# Nanobody substitutions against a putative anti-sigma-factor antagonist

The target was a putative anti-sigma-factor antagonist from Magnetofaba australis.

Target sequence: MMSDSSIDIKISGRNVAITPRGKLSINNGFDETRPVLNQFRDEKAESIEVDLTHCTHIDSSGLGLLLMLQEACANKVRLLHPQPGVASVLKTALMERIMEVVA

Starting nanobody, numbered sequentially along the chain: QVQLQESGGGLVQPGGSLRLSCAASGSISSINIMGWYRQTPGNQRELVATIPIFGVAYYADSLKGRFTISRENAENTVYLQMNSLKPEDTAIYYCKYSQFRRGSPPDVYWGQGTQVTVSS

Folding the sequences together gives this model.
Amino acid sequence: MMSDSSIDIKISGRNVAITPRGKLSINNGFDETRPVLNQFRDEKAESIEVDLTHCTHIDSSGLGLLLMLQEACANKVRLLHPQPGVASVLKTALMERIMEVVA
Amino acid sequence: QVQLQESGGGLVQPGGSLRLSCAASGSISSINIMGWYRQTPGNQRELVATIPIFGVAYYADSLKGRFTISRENAENTVYLQMNSLKPEDTAIYYCKYSQFRRGSPPDVYWGQGTQVTVSS
Repeated sequence: MMSDSSIDIKISGRNVAITPRGKLSINNGFDETRPVLNQFRDEKAESIEVDLTHCTHIDSSGLGLLLMLQEACANKVRLLHPQPGVASVLKTALMERIMEVVA
Repeated sequence: QVQLQESGGGLVQPGGSLRLSCAASGSISSINIMGWYRQTPGNQRELVATIPIFGVAYYADSLKGRFTISRENAENTVYLQMNSLKPEDTAIYYCKYSQFRRGSPPDVYWGQGTQVTVSS
């Protein structure tokens, strides 16, 4: 295995499902999310769901990426099932004020 | 509301440099993204670079290494340093400011645009 971090992205119409595994950061998610950001810059996505079940870490660059995803979405981005450490980072960064965090 | 003041555009020879700046004032949110887009005639605006309040800058692939975005958070100001300019960089450059409050979507503001012309 070359890397323990990865990201799966599925786009269906204007609905986007993003599943990061391992660390979410600029080095482990930006190239994969760039098409989503480009596609929905002007005509916003209707939904973006980020499944954090297997996301073990998020740093400030990962938080910036989540903000960029929210900018591309007409509705609140949904952050699903964050592990306790990631949930704590999201709370400290006030992301629950901007996005929907679903335990 | 938010006002954006852009400056720094103009005419420059190929290989030259320019620095754009954009200051946001008014009802500023603590959670925001600032960035630069550009538009050539007949085309849609395209991303040049964007920089969230936290995290690192993101660049369009074609511009890596020549352009640098930075921000001064105390002044709500974003900069775009453009080096090694080419005629194809000729465009109107727009500052974009997005801020986030409870509820979505974000409030989005665009500058009036600053012409950058790289002489042919």

All structures and binding effects here were computed rather than measured.

## CDR1, CDR3 and target E71

In the first step, Y59W with S98N was expected to weaken binding. Nanobody residue 59 only grazed target R34 either way. N98 kept the serine's hydrogen bond to target E71 but not its packing, and nanobody Y37 lost contact with target R41. The starting design remained the current lead.

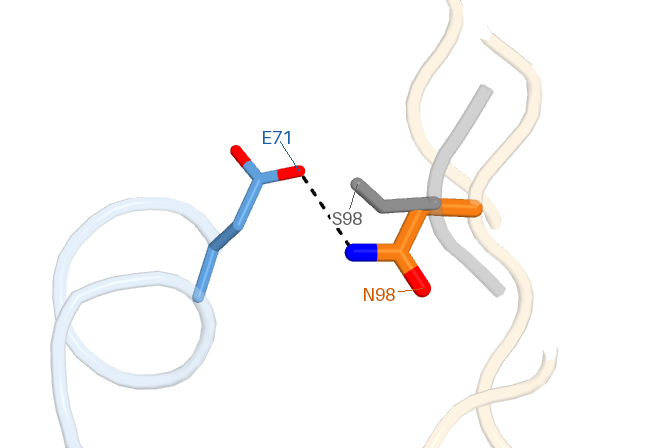
S98N beside target E71, with the old side chain gray, the new one orange and the target blue. Only one of the repeated predictions is pictured each time, with dashes for its possible hydrogen bonds; only those that persist from model to model count as bonds in the text.

Predicted affinity for the I31D/K96Y variant fell sharply, and no reliable binding pose emerged. Nanobody I31 had rested against target L67 and I98, while K96 had formed a salt bridge with target E71. Putting a charge on a hydrophobic patch and removing an ion pair could each have been costly.

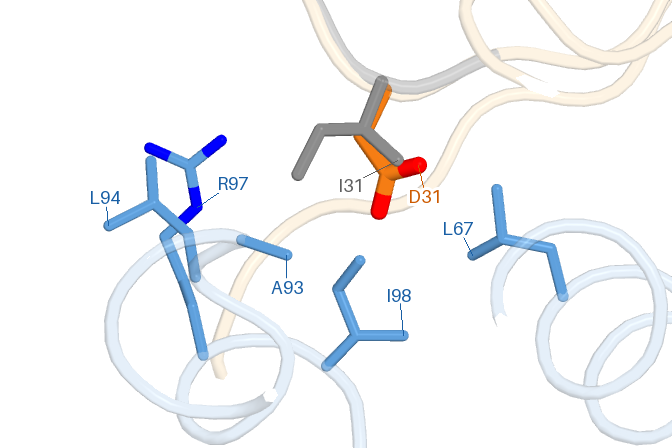
I31D overlaid on the earlier pose, near target L67, L94 and I98.

## The CDR2 tip and the helix beginning at target S60

With F54I and S104A, modelled binding improved. Nanobody F54 had contacted target L63 and L67, whereas isoleucine met S60 and L63. In CDR3, A104 settled against target N75, where serine had found no steady partner. Nanobody V56 also gained target S61, while R102 loosened from target R97. Neither substitution could be credited alone, and both entered the current lead.

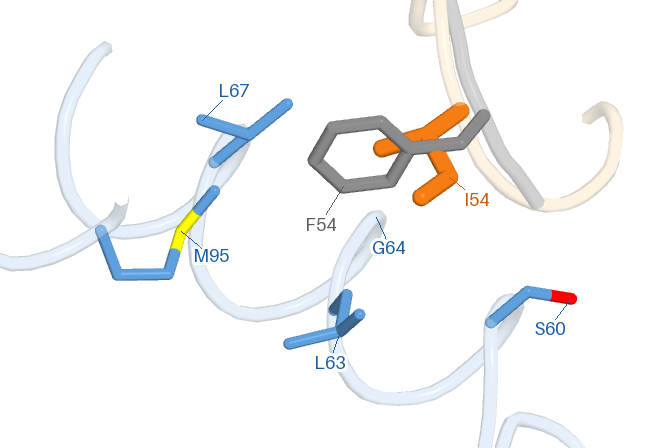
F54I near target S60, L63 and L67.

G55D with G103A was expected to weaken binding greatly and was dropped. Nanobody G55 had brushed target S60 and S61, and G103 target K76, R97 and I98. Neither replacement held a contact, and nanobody Y59 and D61 lost their contacts with target R34. The loops may have needed glycine's backbone freedom.

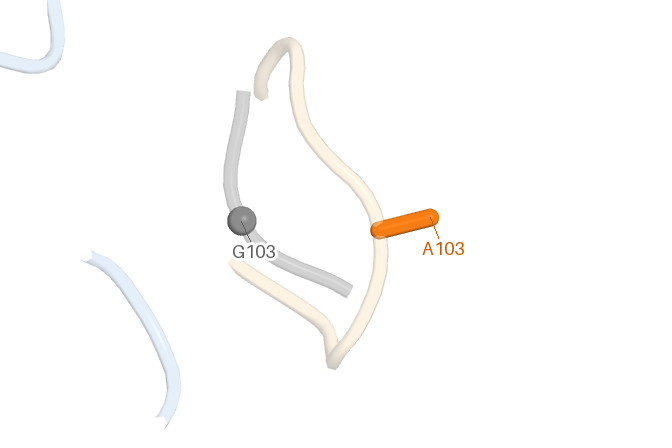
G103A, with the old binder overlaid on the new pose and no target residue close enough to draw.

Predicted affinity for the I54H/Y58V variant went far down. Polar histidine only skimmed the surface where isoleucine had packed. Valine kept target F30 and gained I26 but gave up M68, and nanobody Y59 lost its backbone hydrogen bond to target R34. Valine was probably too short to replace a ring, though either change could have been responsible.

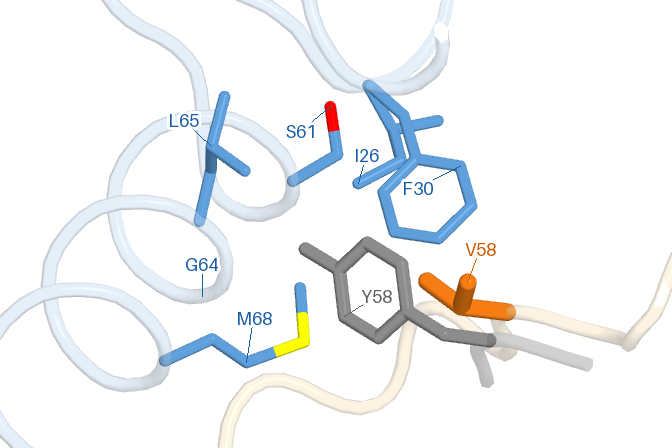
Y58V near target I26, F30 and M68.

With I54F and Y58R, computed binding weakened severely, leaving no trustworthy pose. The starting nanobody had accommodated F54, so arginine was the likelier cause: it brought a charge to where tyrosine had covered the hydrophobic target residues F30 and M68.

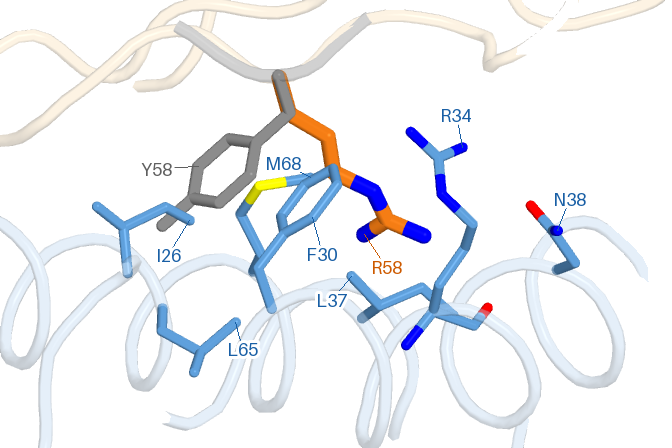
Y58R overlaid on the earlier pose, near target F30, R34 and M68.

Together, I54V, G55F and S98E were expected to weaken binding greatly. The nanobody could not be placed with confidence, so only the old contacts offered clues. Its S98 had hydrogen-bonded to target E71, which a glutamate would probably repel. Valine also shortened the side chain facing target S60 and L63, and phenylalanine may have crowded the former glycine site.

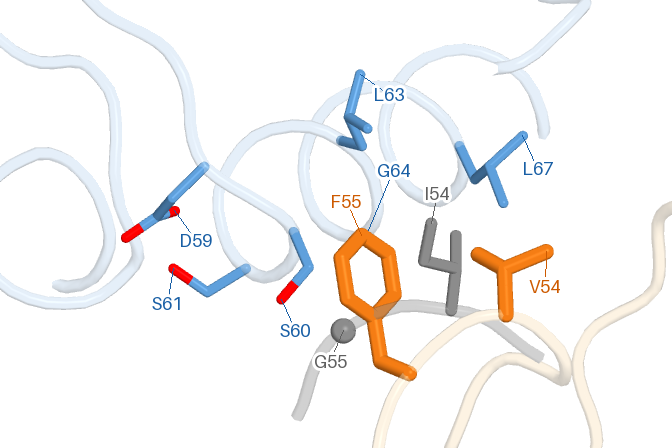
G55F and I54V overlaid on the earlier pose, near target S60, S61 and L63.

Predicted affinity for the Y58F/A104S variant went down. Nanobody F58 kept target F30 and M68 and added I26, G64 and L65, so its contacts did not explain the decline. Likelier costs were S104 losing target N75, and nanobody D61 approaching the like charge of target D31.

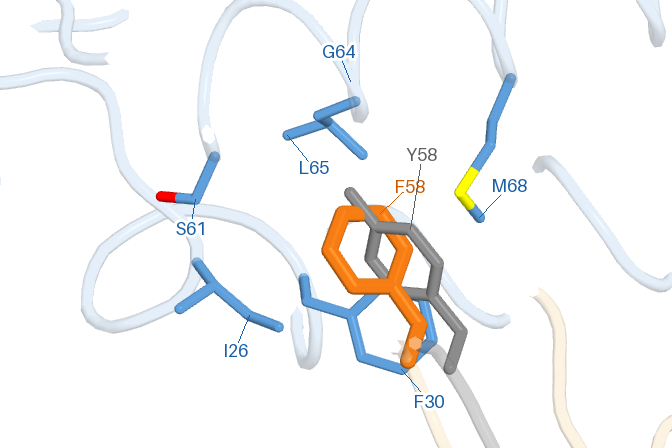
Y58F near target I26, F30, L65 and M68.

With I54Q and R102K, modelled binding weakened sharply, and the current lead stayed at F54I/S104A. Glutamine barely reached target S60 and L63, suggesting that this patch suited a nonpolar partner. Lysine pressed against target R97, which arginine had only grazed, bringing positive charges together. Nanobody Y58 also lost target M68, and Y59 and D61 lost their hold on target R34.

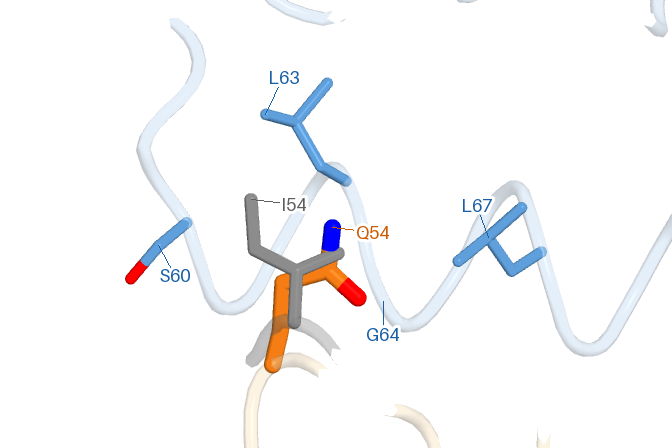
I54Q near target S60, L63, G64 and L67.

## The hydrophobic face from target F30 to I98

The combination of I31F, P52T and I54F was expected to improve binding. Nanobody residue 31 traded target L67 for the hydrophobic cluster of L94, M95 and I98, while the restored F54 covered target L63, G64 and L67. T52 kept proline's contacts with target G64 and M68, and nanobody L47 replaced Y37 against target R41. The two rings plausibly complemented each other, although no substitution was isolated. All three joined the current lead.

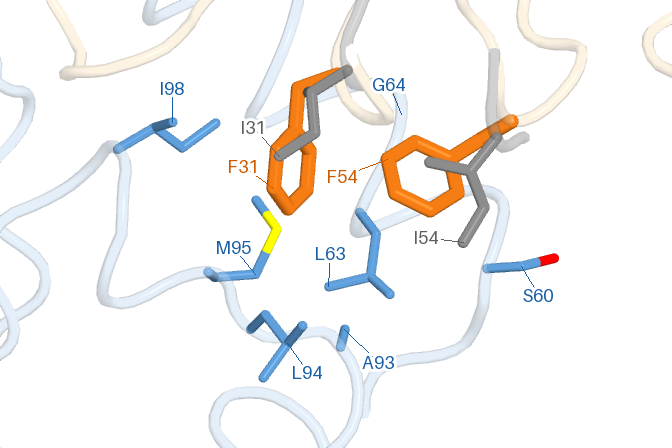
I54F and I31F near target L63, G64, L94, M95 and I98.

Predicted affinity for the V56F/Y58F variant went up, making it the current lead. Nanobody V56 had touched target S61, G64 and M68; phenylalanine left S61 but added I26, F30 and L65. Nanobody residue 58 kept target R34, L37 and M68, giving up F30 and its hydrogen bonds to N38 and R41. The broader hydrophobic coverage apparently outweighed those bonds.

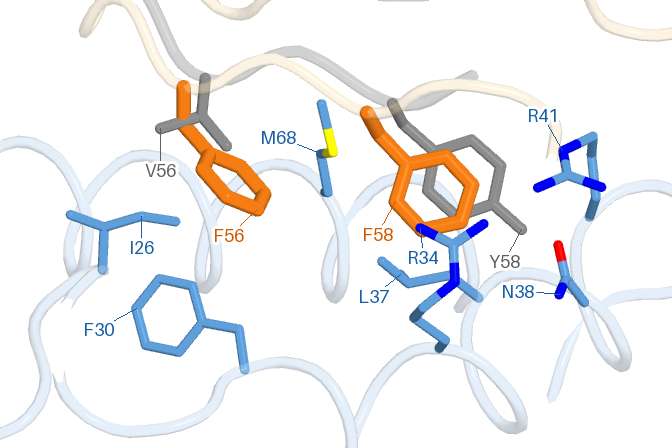
Y58F and V56F near target I26, F30, R34, L37 and M68.

With T50V and F56I, computed binding weakened greatly. Nanobody residue 50 stayed at the fringe of target M68. Isoleucine, however, retreated to target S61, G64 and M68, abandoning I26, F30 and L65. Although nanobody F58 picked up F30, the shorter reach at 56 seemed the likelier problem.

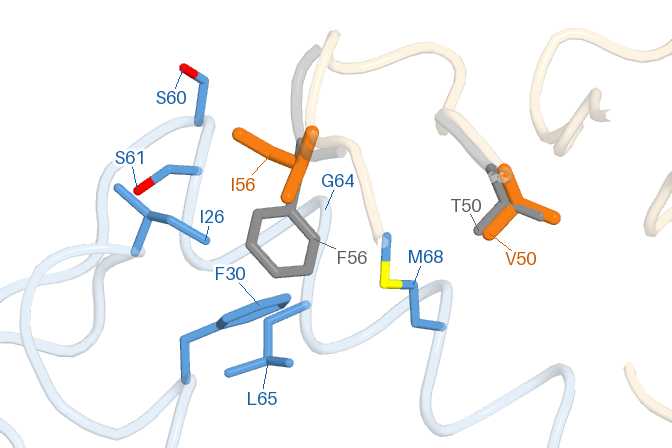
F56I and T50V near target I26, F30, L65 and M68.

I33M with Y59I was expected to weaken binding substantially, for reasons the contacts did not reveal. Methionine met the same target residues as isoleucine, namely L67, M68 and E71, and the backbone of nanobody residue 59 still hydrogen-bonded to target R34.

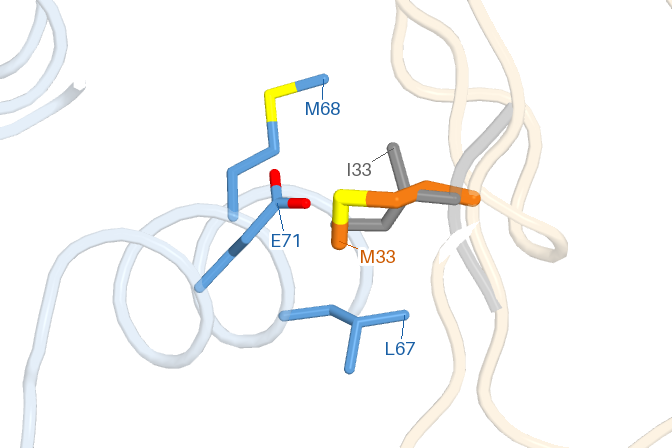
I33M beside target L67, M68 and E71.

Predicted affinity for the T52S/F56P/Y59A variant declined. Without threonine's methyl group, nanobody S52 only brushed target G64, L67 and M68. Proline kept target I26, F30 and G64 and added S61, but lost L65 and M68. Since alanine preserved the backbone bond to target R34, thinner packing along the helix was the more plausible cause.

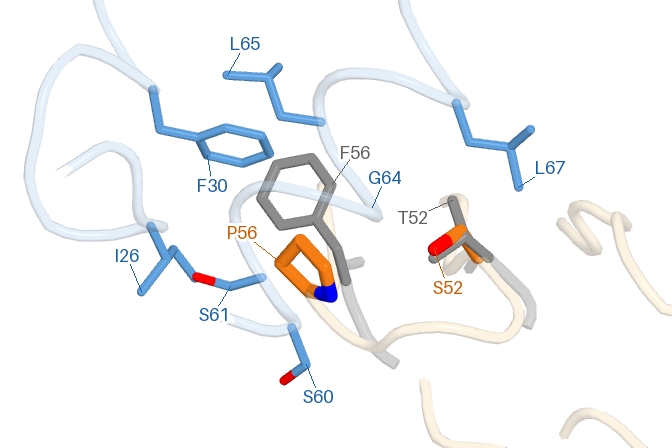
F56P and T52S near target I26, F30, G64 and L67.

With F56Y and Y59Q, modelled binding held roughly steady, and the current lead was kept. Tyrosine reproduced all of phenylalanine's contacts and added target S61, suggesting that the ring mattered and the hydroxyl was tolerated. Glutamine retained the bond to target R34, as might be expected of a backbone interaction.

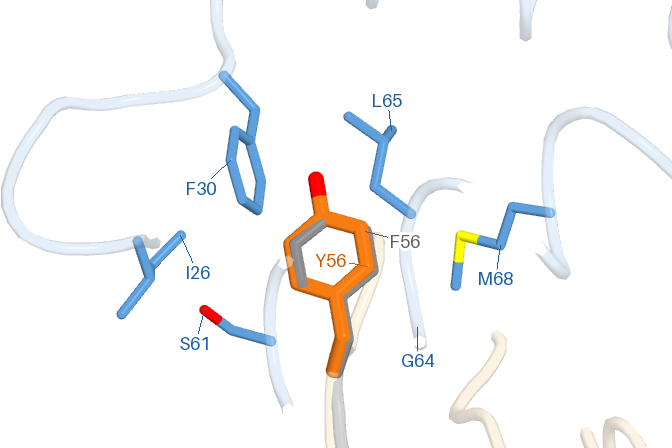
F56Y near target I26, F30, S61, L65 and M68.

F31M, T50M and F54L together were expected to weaken binding severely, and gave no dependable pose. Both lost rings had lain on the target's hydrophobic face, the first around L94 and I98 and the second around L63 and L67. Aliphatic replacements may have covered it poorly, or methionine at nanobody position 50 may have crowded target M68.

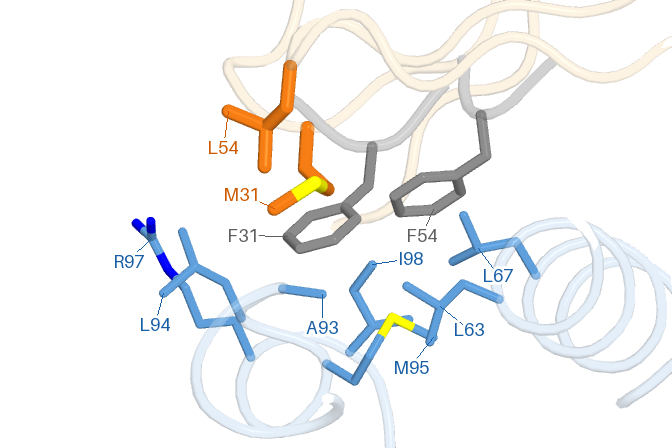
F31M and F54L overlaid on the earlier pose, near target L63, L67, L94 and I98.

Predicted affinity for the T50S/I53P/F56S variant dropped steeply. Nanobody residue 50 still only grazed target M68, and proline engaged target L67 more closely than isoleucine had. Serine at 56 touched only target S61, while nanobody F31 lost target M95 and T52 lost target L67. Removing the ring probably hurt, though proline could also have distorted the loop.

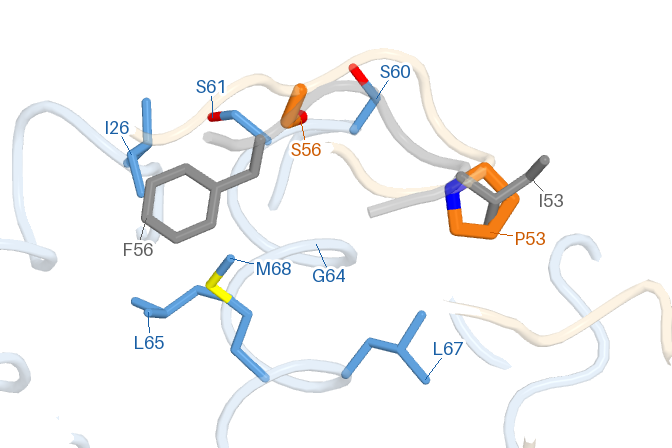
F56S and I53P near target I26, S61, L67 and M68.

## The whole interface

The best design overall was the lead reached at the V56F/Y58F step. It carried I31F, P52T, V56F, Y58F and S104A, with position 54 back at phenylalanine. It was predicted to bind far better than the start, with a confidently modelled interface.

Final sequence: QVQLQESGGGLVQPGGSLRLSCAASGSISSFNIMGWYRQTPGNQRELVATITIFGFAFYADSLKGRFTISRENAENTVYLQMNSLKPEDTAIYYCKYSQFRRGAPPDVYWGQGTQVTVSS

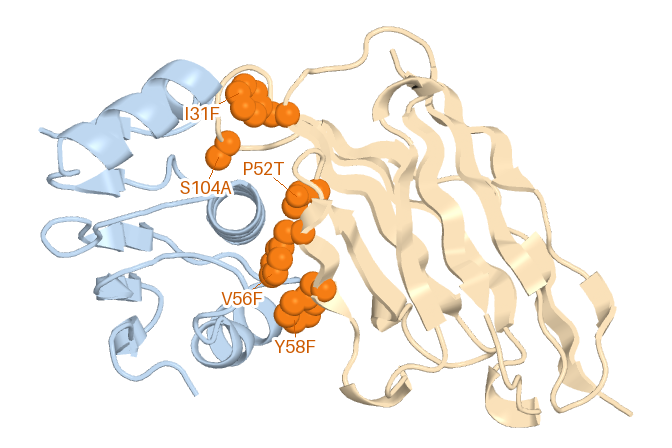
The final complex, with the target pale blue, the nanobody pale orange and the side chains that differ from the start as orange spheres.

The predictions favored aromatic side chains at nanobody positions 31, 54, 56 and 58, spanning the target's hydrophobic face from I26 and F30, across L67 and M68, to L94 and I98. Either phenylalanine or tyrosine suited position 56. Nanobody I33, T52, F100 and A104 supplied further packing. The favored polar anchors were nanobody K96 and S98 on target E71, and nanobody D61 and the backbone of Y59 on target R34.

Because substitutions came in groups, the things to avoid were inferred: polar residues at nanobody position 54, smaller side chains at 56 or 58, aspartate at 31, arginine at 58, replacement of glycines 55 and 103, and like charges facing target E71 or R97.